The target is the bacterial enzyme 4-carboxymuconolactone decarboxylase.

Target sequence: MTESRFDIGMKVRKEVLGSEHVERTLARTTAFDADFQRFITETAWGSLWARPDLDRRTRSLVTIAILAALGREELALHLHASRNTGVDPHDIAEVLLHVAVYAGVPAANAAFSMAKKEFDQPAGGSEEASSPATSQEEDV

Starting minibinder: SDDEKDERLKIRAKQAALAAKYMRKMAKKEKKDKELSKKFEELAKAYEKIAKLYKEALKDPKKEKEADKLLKKVDKIVEDDDLSKKVDKFFDDN

All structures and outcomes here were computed, not measured, and each comparison reflects the predicted binding interface.

## Design 1: Q15R and D93E

With Q15R and D93E, the binder ranked far worse than the starting sequence. Its Gln15, in helix 1, had hydrogen-bonded to the backbone of target Ala34, while Asp93, in a loop, had no consistent partner. The variant could not be placed reliably on the target. Position 15 was the likelier cause, perhaps because that site accommodates a long, charged arginine poorly.

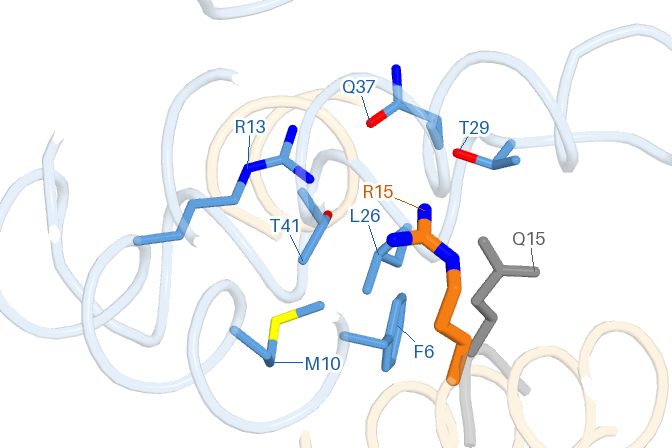
Q15R laid onto the earlier pose near target Phe6, Leu26 and Gln37, with the old side chain gray, the new one orange and target residues blue. In every panel, a dashed line is a polar contact in that particular model; the text follows the consensus of the predictions, so the two can differ.

## Design 2: I11A and L18I

The helix 1 changes I11A and L18I outperformed the start in silico, giving a new running best. Ala11 still lay against target Phe6 and Arg38. Ile18 kept the leucine's contacts with target Met10, Glu23 and Leu26, though not Lys14. Binder Gln15 now reached Phe6 and the Arg38 backbone, while binder Lys29 lost its salt bridge to target Glu20. A smaller residue at 11 may have let the helix settle closer, though neither change was tested alone.

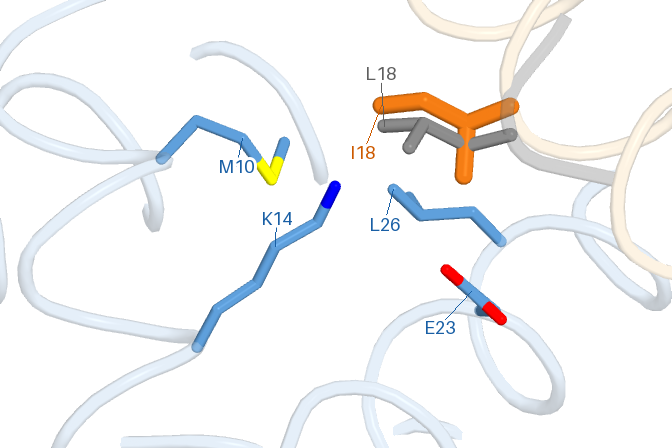
L18I beside target Met10, Lys14, Glu23 and Leu26.

## Design 3: Q15M and E79N

Adding Q15M and E79N ranked better, and both were carried forward. Met15 gave up the glutamine's hydrogen bonds to the target backbone at Ala34 and Arg38, but stayed against Phe6 and Leu26 and added Gln37. A flexible, nonpolar side chain plausibly suited those aromatic and aliphatic neighbors. In helix 3, Asn79 only grazed target Thr30, as the glutamate had.

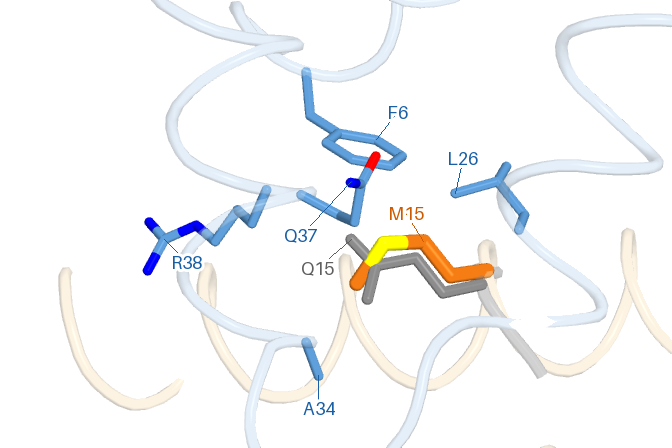
Q15M among target Phe6, Leu26, Ala34, Gln37 and Arg38.

## Design 4: A11S, K14N and K29F

Together, A11S, K14N and K29F underperformed the running best in silico by a wide margin. Ser11 kept the alanine's neighbors, but Asn14 lacked the lysine's salt bridge to target Asp7, and Phe29 lost a faint contact with target Glu20. The binder shifted, breaking the salt bridge from its Arg8 to target Asp35 and bringing its Glu7 near the like-charged target Glu42. The lost charge pairs, or a polar serine beside target Phe6, could have been responsible.

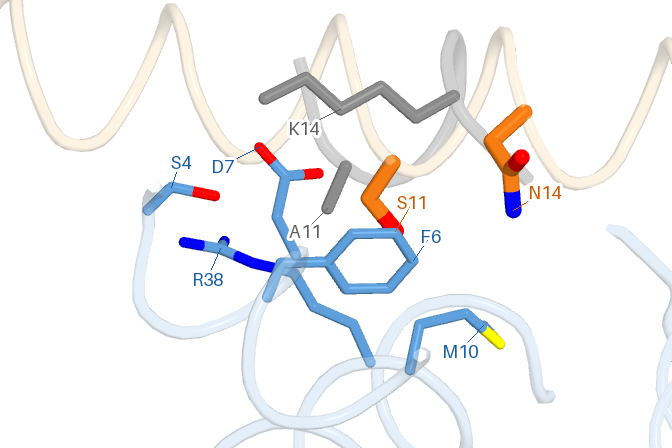
K14N and A11S near target Phe6, Asp7 and Arg38.

## Design 5: A11W and K72F

The pair A11W and K72F ranked far worse, with no dependable docking arrangement. Binder Ala11 had been tucked against target Phe6 and Arg38, where there was probably too little room for tryptophan. Binder Lys72, in helix 3, had only brushed target Ala31, making it the less obvious suspect.

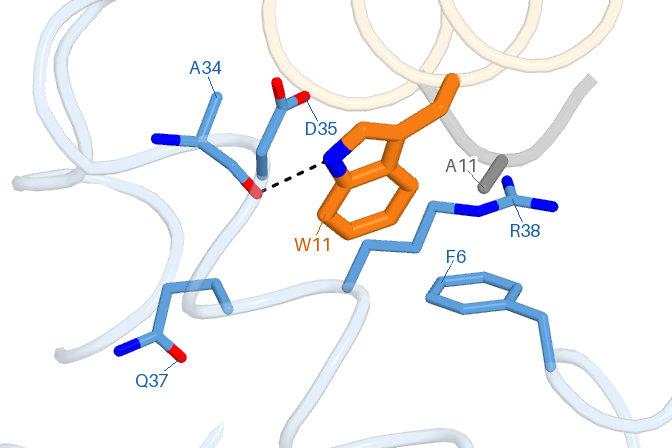
A11W with target Phe6, Ala34, Asp35 and Arg38.

## Design 6: E4K, K25L and D81L

Combining E4K, K25L and D81L led to a much worse ranking. Binder Glu4 had formed a salt bridge with target Arg38, which the like-charged lysine hardly approached. Binder Lys25 had paired with target Glu20 and Glu23, whereas leucine found no lasting partner. Loop position 81 stayed off the interface, so the lost charge pairing along helix 1 was the likely explanation.

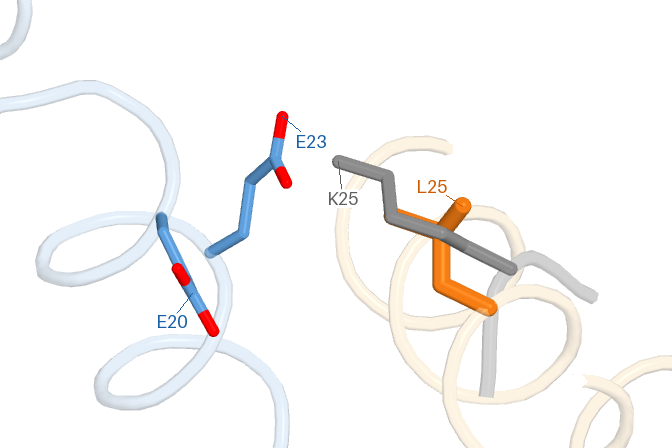
K25L opposite target Glu20 and Glu23.

## Design 7: A11I and K25A

A design carrying A11I and K25A heavily underperformed in silico. The restored isoleucine touched target Phe6 and Arg38, as alanine had, but binder Met15 lost contact with target Leu26. Ala25 could not replace the lysine's salt bridges to Glu20 and Glu23. This fitted a preference for a small residue at 11 and a positive one at 25, without separating the two effects.

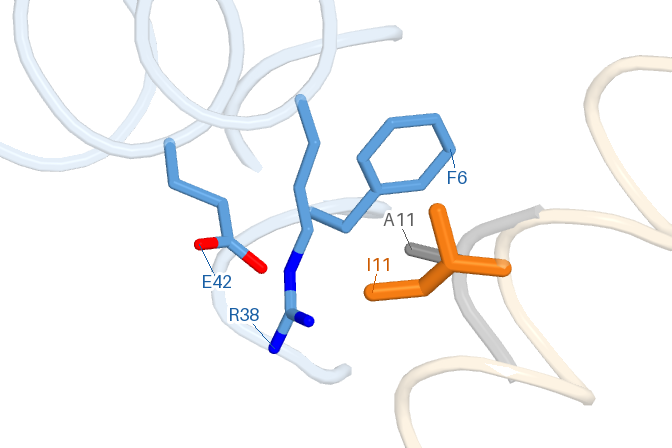
A11I next to target Phe6, Arg38 and Glu42.

## Design 8: E4Y, R12N and M15E

E4Y, R12N and M15E, all in helix 1, ranked far below the running best and left the binder's placement uncertain. They removed the partners of target Arg38 (Glu4) and Asp35 (Arg12), and put a carboxylate where methionine had lain against Phe6 and Leu26. Any of these could have been costly.

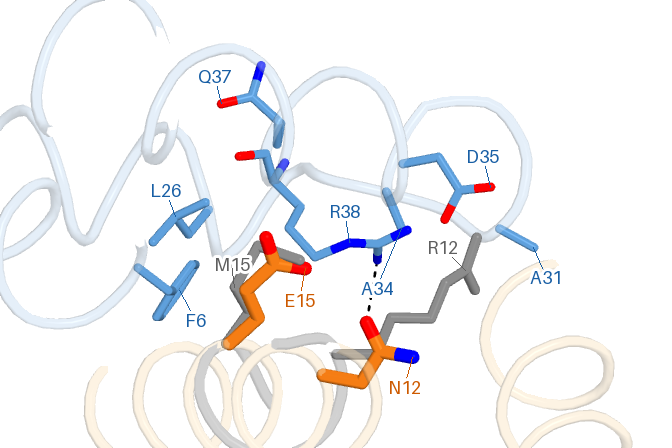
M15E and R12N near target Phe6, Leu26, Asp35 and Arg38.

## Design 9: M15D and F91Q

The ranking was also far worse with M15D and F91Q, and no reliable complex emerged. Binder Phe91, in helix 4, had rested against target Arg24. Short, charged aspartate was probably a poor substitute for Met15 beside target Phe6 and Leu26. Charges of either sign at 15 had now accompanied an uncertain placement, although always alongside other changes.

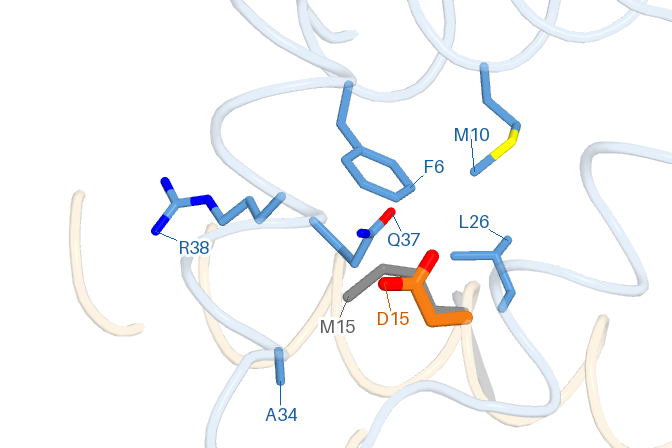
M15D facing target Phe6, Met10, Leu26 and Gln37.

## Design 10: N79L, D88N and F91L

With N79L, D88N and F91L, the design underperformed in silico. Leu79 made fuller contact with target Thr30, but neutral Asn88 lost the aspartate's salt bridge to target Arg28, which paired with binder Asp92 instead. Leu91 leaned on Arg28 and made a backbone hydrogen bond to Arg24. Binder Ala19 and Tyr47 both lost hold of target Ala27, and the new contacts apparently did not compensate.

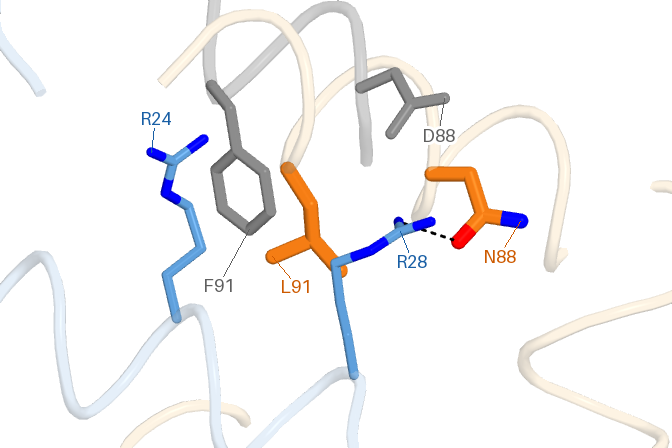
F91L and D88N by target Arg24 and Arg28, with the old binder laid onto the new pose.

## Design 11: Y22G, K72D and D75A

Y22G, K72D and D75A ranked better and became part of the running best. Glycine gave up most of the tyrosine's contact with target Glu23, Arg24 and Ala27. Ala75 only skimmed target residues 27 to 30, and the hydrogen bond to the Ala31 backbone passed from Asp75 to the new Asp72.

The binder shifted, bringing its Ile18 against target Lys14, its Lys25 against Glu23 and its Tyr47 against Ala27. The Arg8 to Asp35 and Lys25 to Glu20 salt bridges were lost. Removing bulk may have allowed a better overall fit.

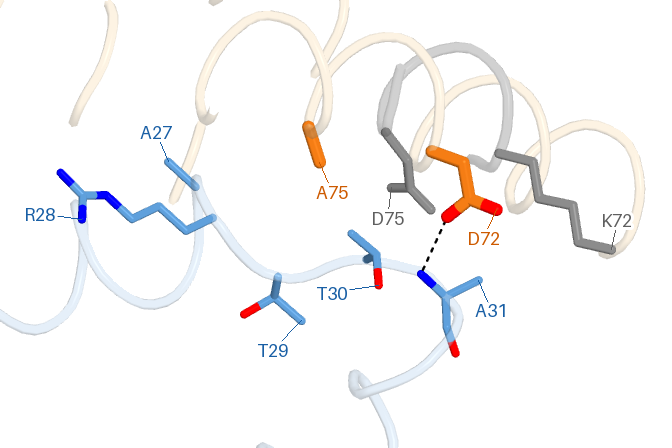
D75A and K72D along target Ala27 to Ala31.

## Design 12: E4L and D68E

Introducing E4L and D68E made the binder rank worse. Leu4 could not maintain the salt bridge to target Arg38, and binder Lys29 lost one to target Glu20. In helix 3, Glu68 sat against target Ala31 just as the aspartate had. That pointed to position 4, where lysine and tyrosine had also appeared in poorer designs.

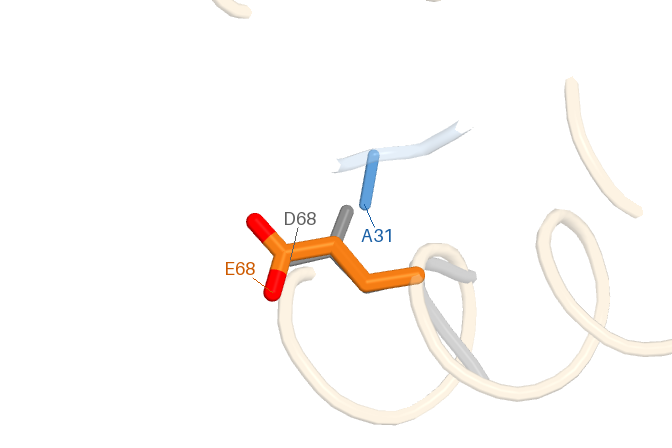
D68E beside target Ala31.

## Design 13: M26A and F90A

The changes M26A and F90A outperformed the running best in silico and were kept. Neither binder position touched the target consistently, before or after. Binder Phe91 gained contact with target Glu23, while the Lys29 to Glu20 salt bridge and the contact between binder Val78 and target Ala27 disappeared. These contacts did not clearly explain the gain, which may have come from repacking within the binder.

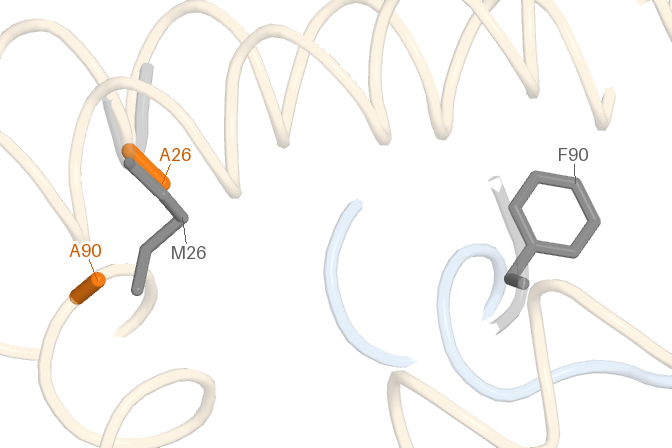
F90A and M26A, with the old binder laid onto the new pose and no target residue close enough to draw.

## Design 14: L71H and F91Y

A variant with L71H and F91Y ranked worse. His71 stayed against target Thr30 and added a hydrogen bond to the Thr29 backbone. Tyr91 hydrogen-bonded to target Glu23 and touched Glu20 and Arg24, but left Ala27. Binder Asp88 gained a salt bridge to Arg24, while binder Asn79 lost its hydrogen bond to Arg28. The added polar contacts may not have repaid the cost of shedding water from more polar side chains.

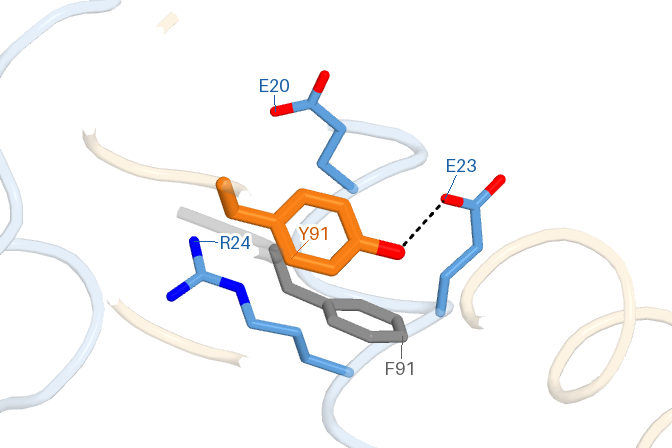
F91Y near target Glu20, Glu23 and Arg24, with the old binder laid onto the new pose.

## Design 15: R12Y and D88E

R12Y with D88E underperformed badly in silico, and the prediction settled on no trustworthy arrangement. Binder Arg12 had paired with target Asp35, and binder Asp88 with target Arg28. Glutamate preserved the charge at 88, so losing the arginine seemed the likelier cause, although the longer acid could also have fitted poorly.

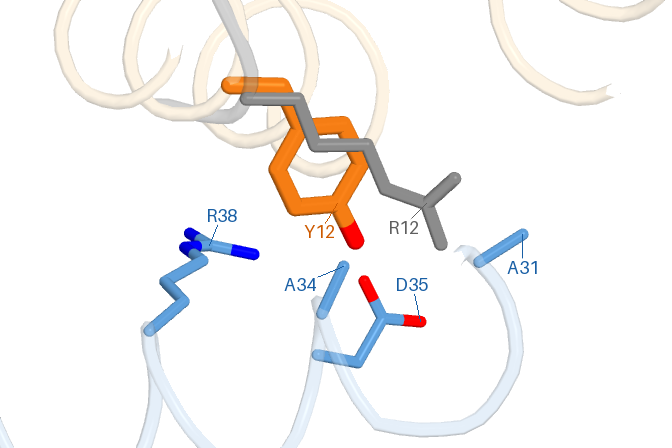
R12Y laid onto the earlier pose near target Ala34, Asp35 and Arg38.

## Design 16: D72K and D92P

Making D72K and D92P gave a far worse ranking. Lys72 lost the aspartate's hydrogen bond to the target Ala31 backbone, and binder Asp68 lost Ala31 too. Pro92 only brushed target Arg24, where the aspartate had had no regular partner, but proline may have distorted helix 4. Nearby, binder Phe91 traded target Glu23 for Glu20, and the Asn79 to Arg28 hydrogen bond broke.

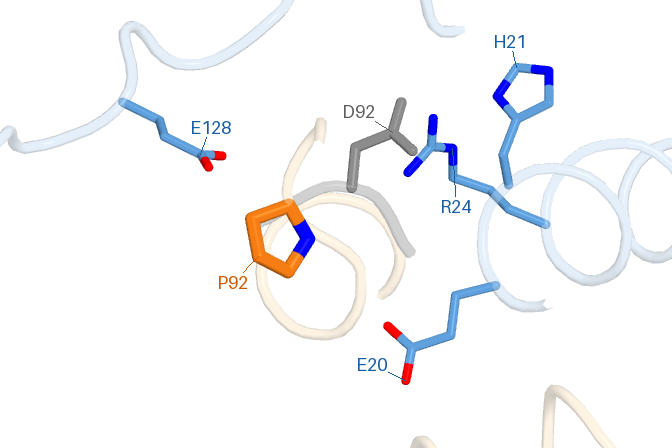
D92P near target Glu20, His21 and Arg24.

## What the predictions favor

Design 13 was the best overall, ranking far better than the start with a confidently predicted interface. It carried I11A, Q15M, L18I, Y22G, M26A, K72D, D75A, E79N and F90A.

Final sequence: SDDEKDERLKARAKMAAIAAKGMRKAAKKEKKDKELSKKFEELAKAYEKIAKLYKEALKDPKKEKEADKLLDKVAKIVNDDDLSKKVDKAFDDN

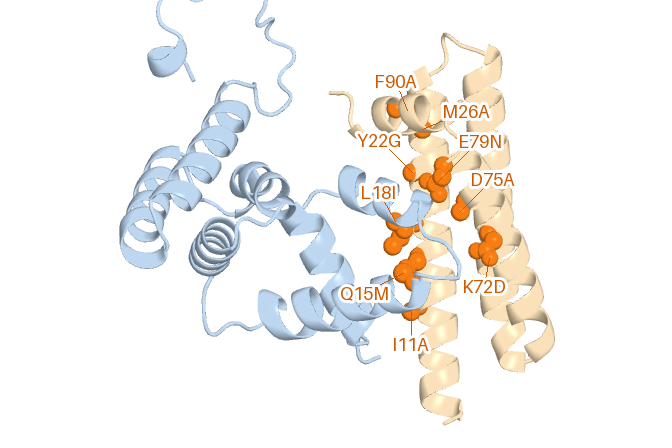
The final complex, with the target pale blue, the binder pale orange and side chains that differ from the start as orange spheres.

Because changes always came in groups, preferences at single positions remained inferences. The predictions favored a nonpolar face on binder helix 1: small Ala11 against target Phe6 and Arg38, flexible Met15 against Phe6 and Leu26, and Ile18 against Met10 and Leu26. Around it they favored complementary charges, with binder Glu4, Arg12, Lys14 and Lys25 meeting target Arg38, Asp35, Asp7 and Glu23, respectively.

Along target residues 23 to 31, they favored little bulk at binder positions 22 and 75, Tyr47 against Ala27, Leu71 against Thr30 and Asp72 bonding to the Ala31 backbone. Binder Asn79, Ser84 and Asp88 supplied polar partners for Arg28, while aromatic Phe91 covered Arg24 and Ala27.

The changes to avoid, on these predictions, were bulk or polarity at 11, charge at 15, more polar residues at 71 and 91, proline at 92, and removal of the retained charge partners.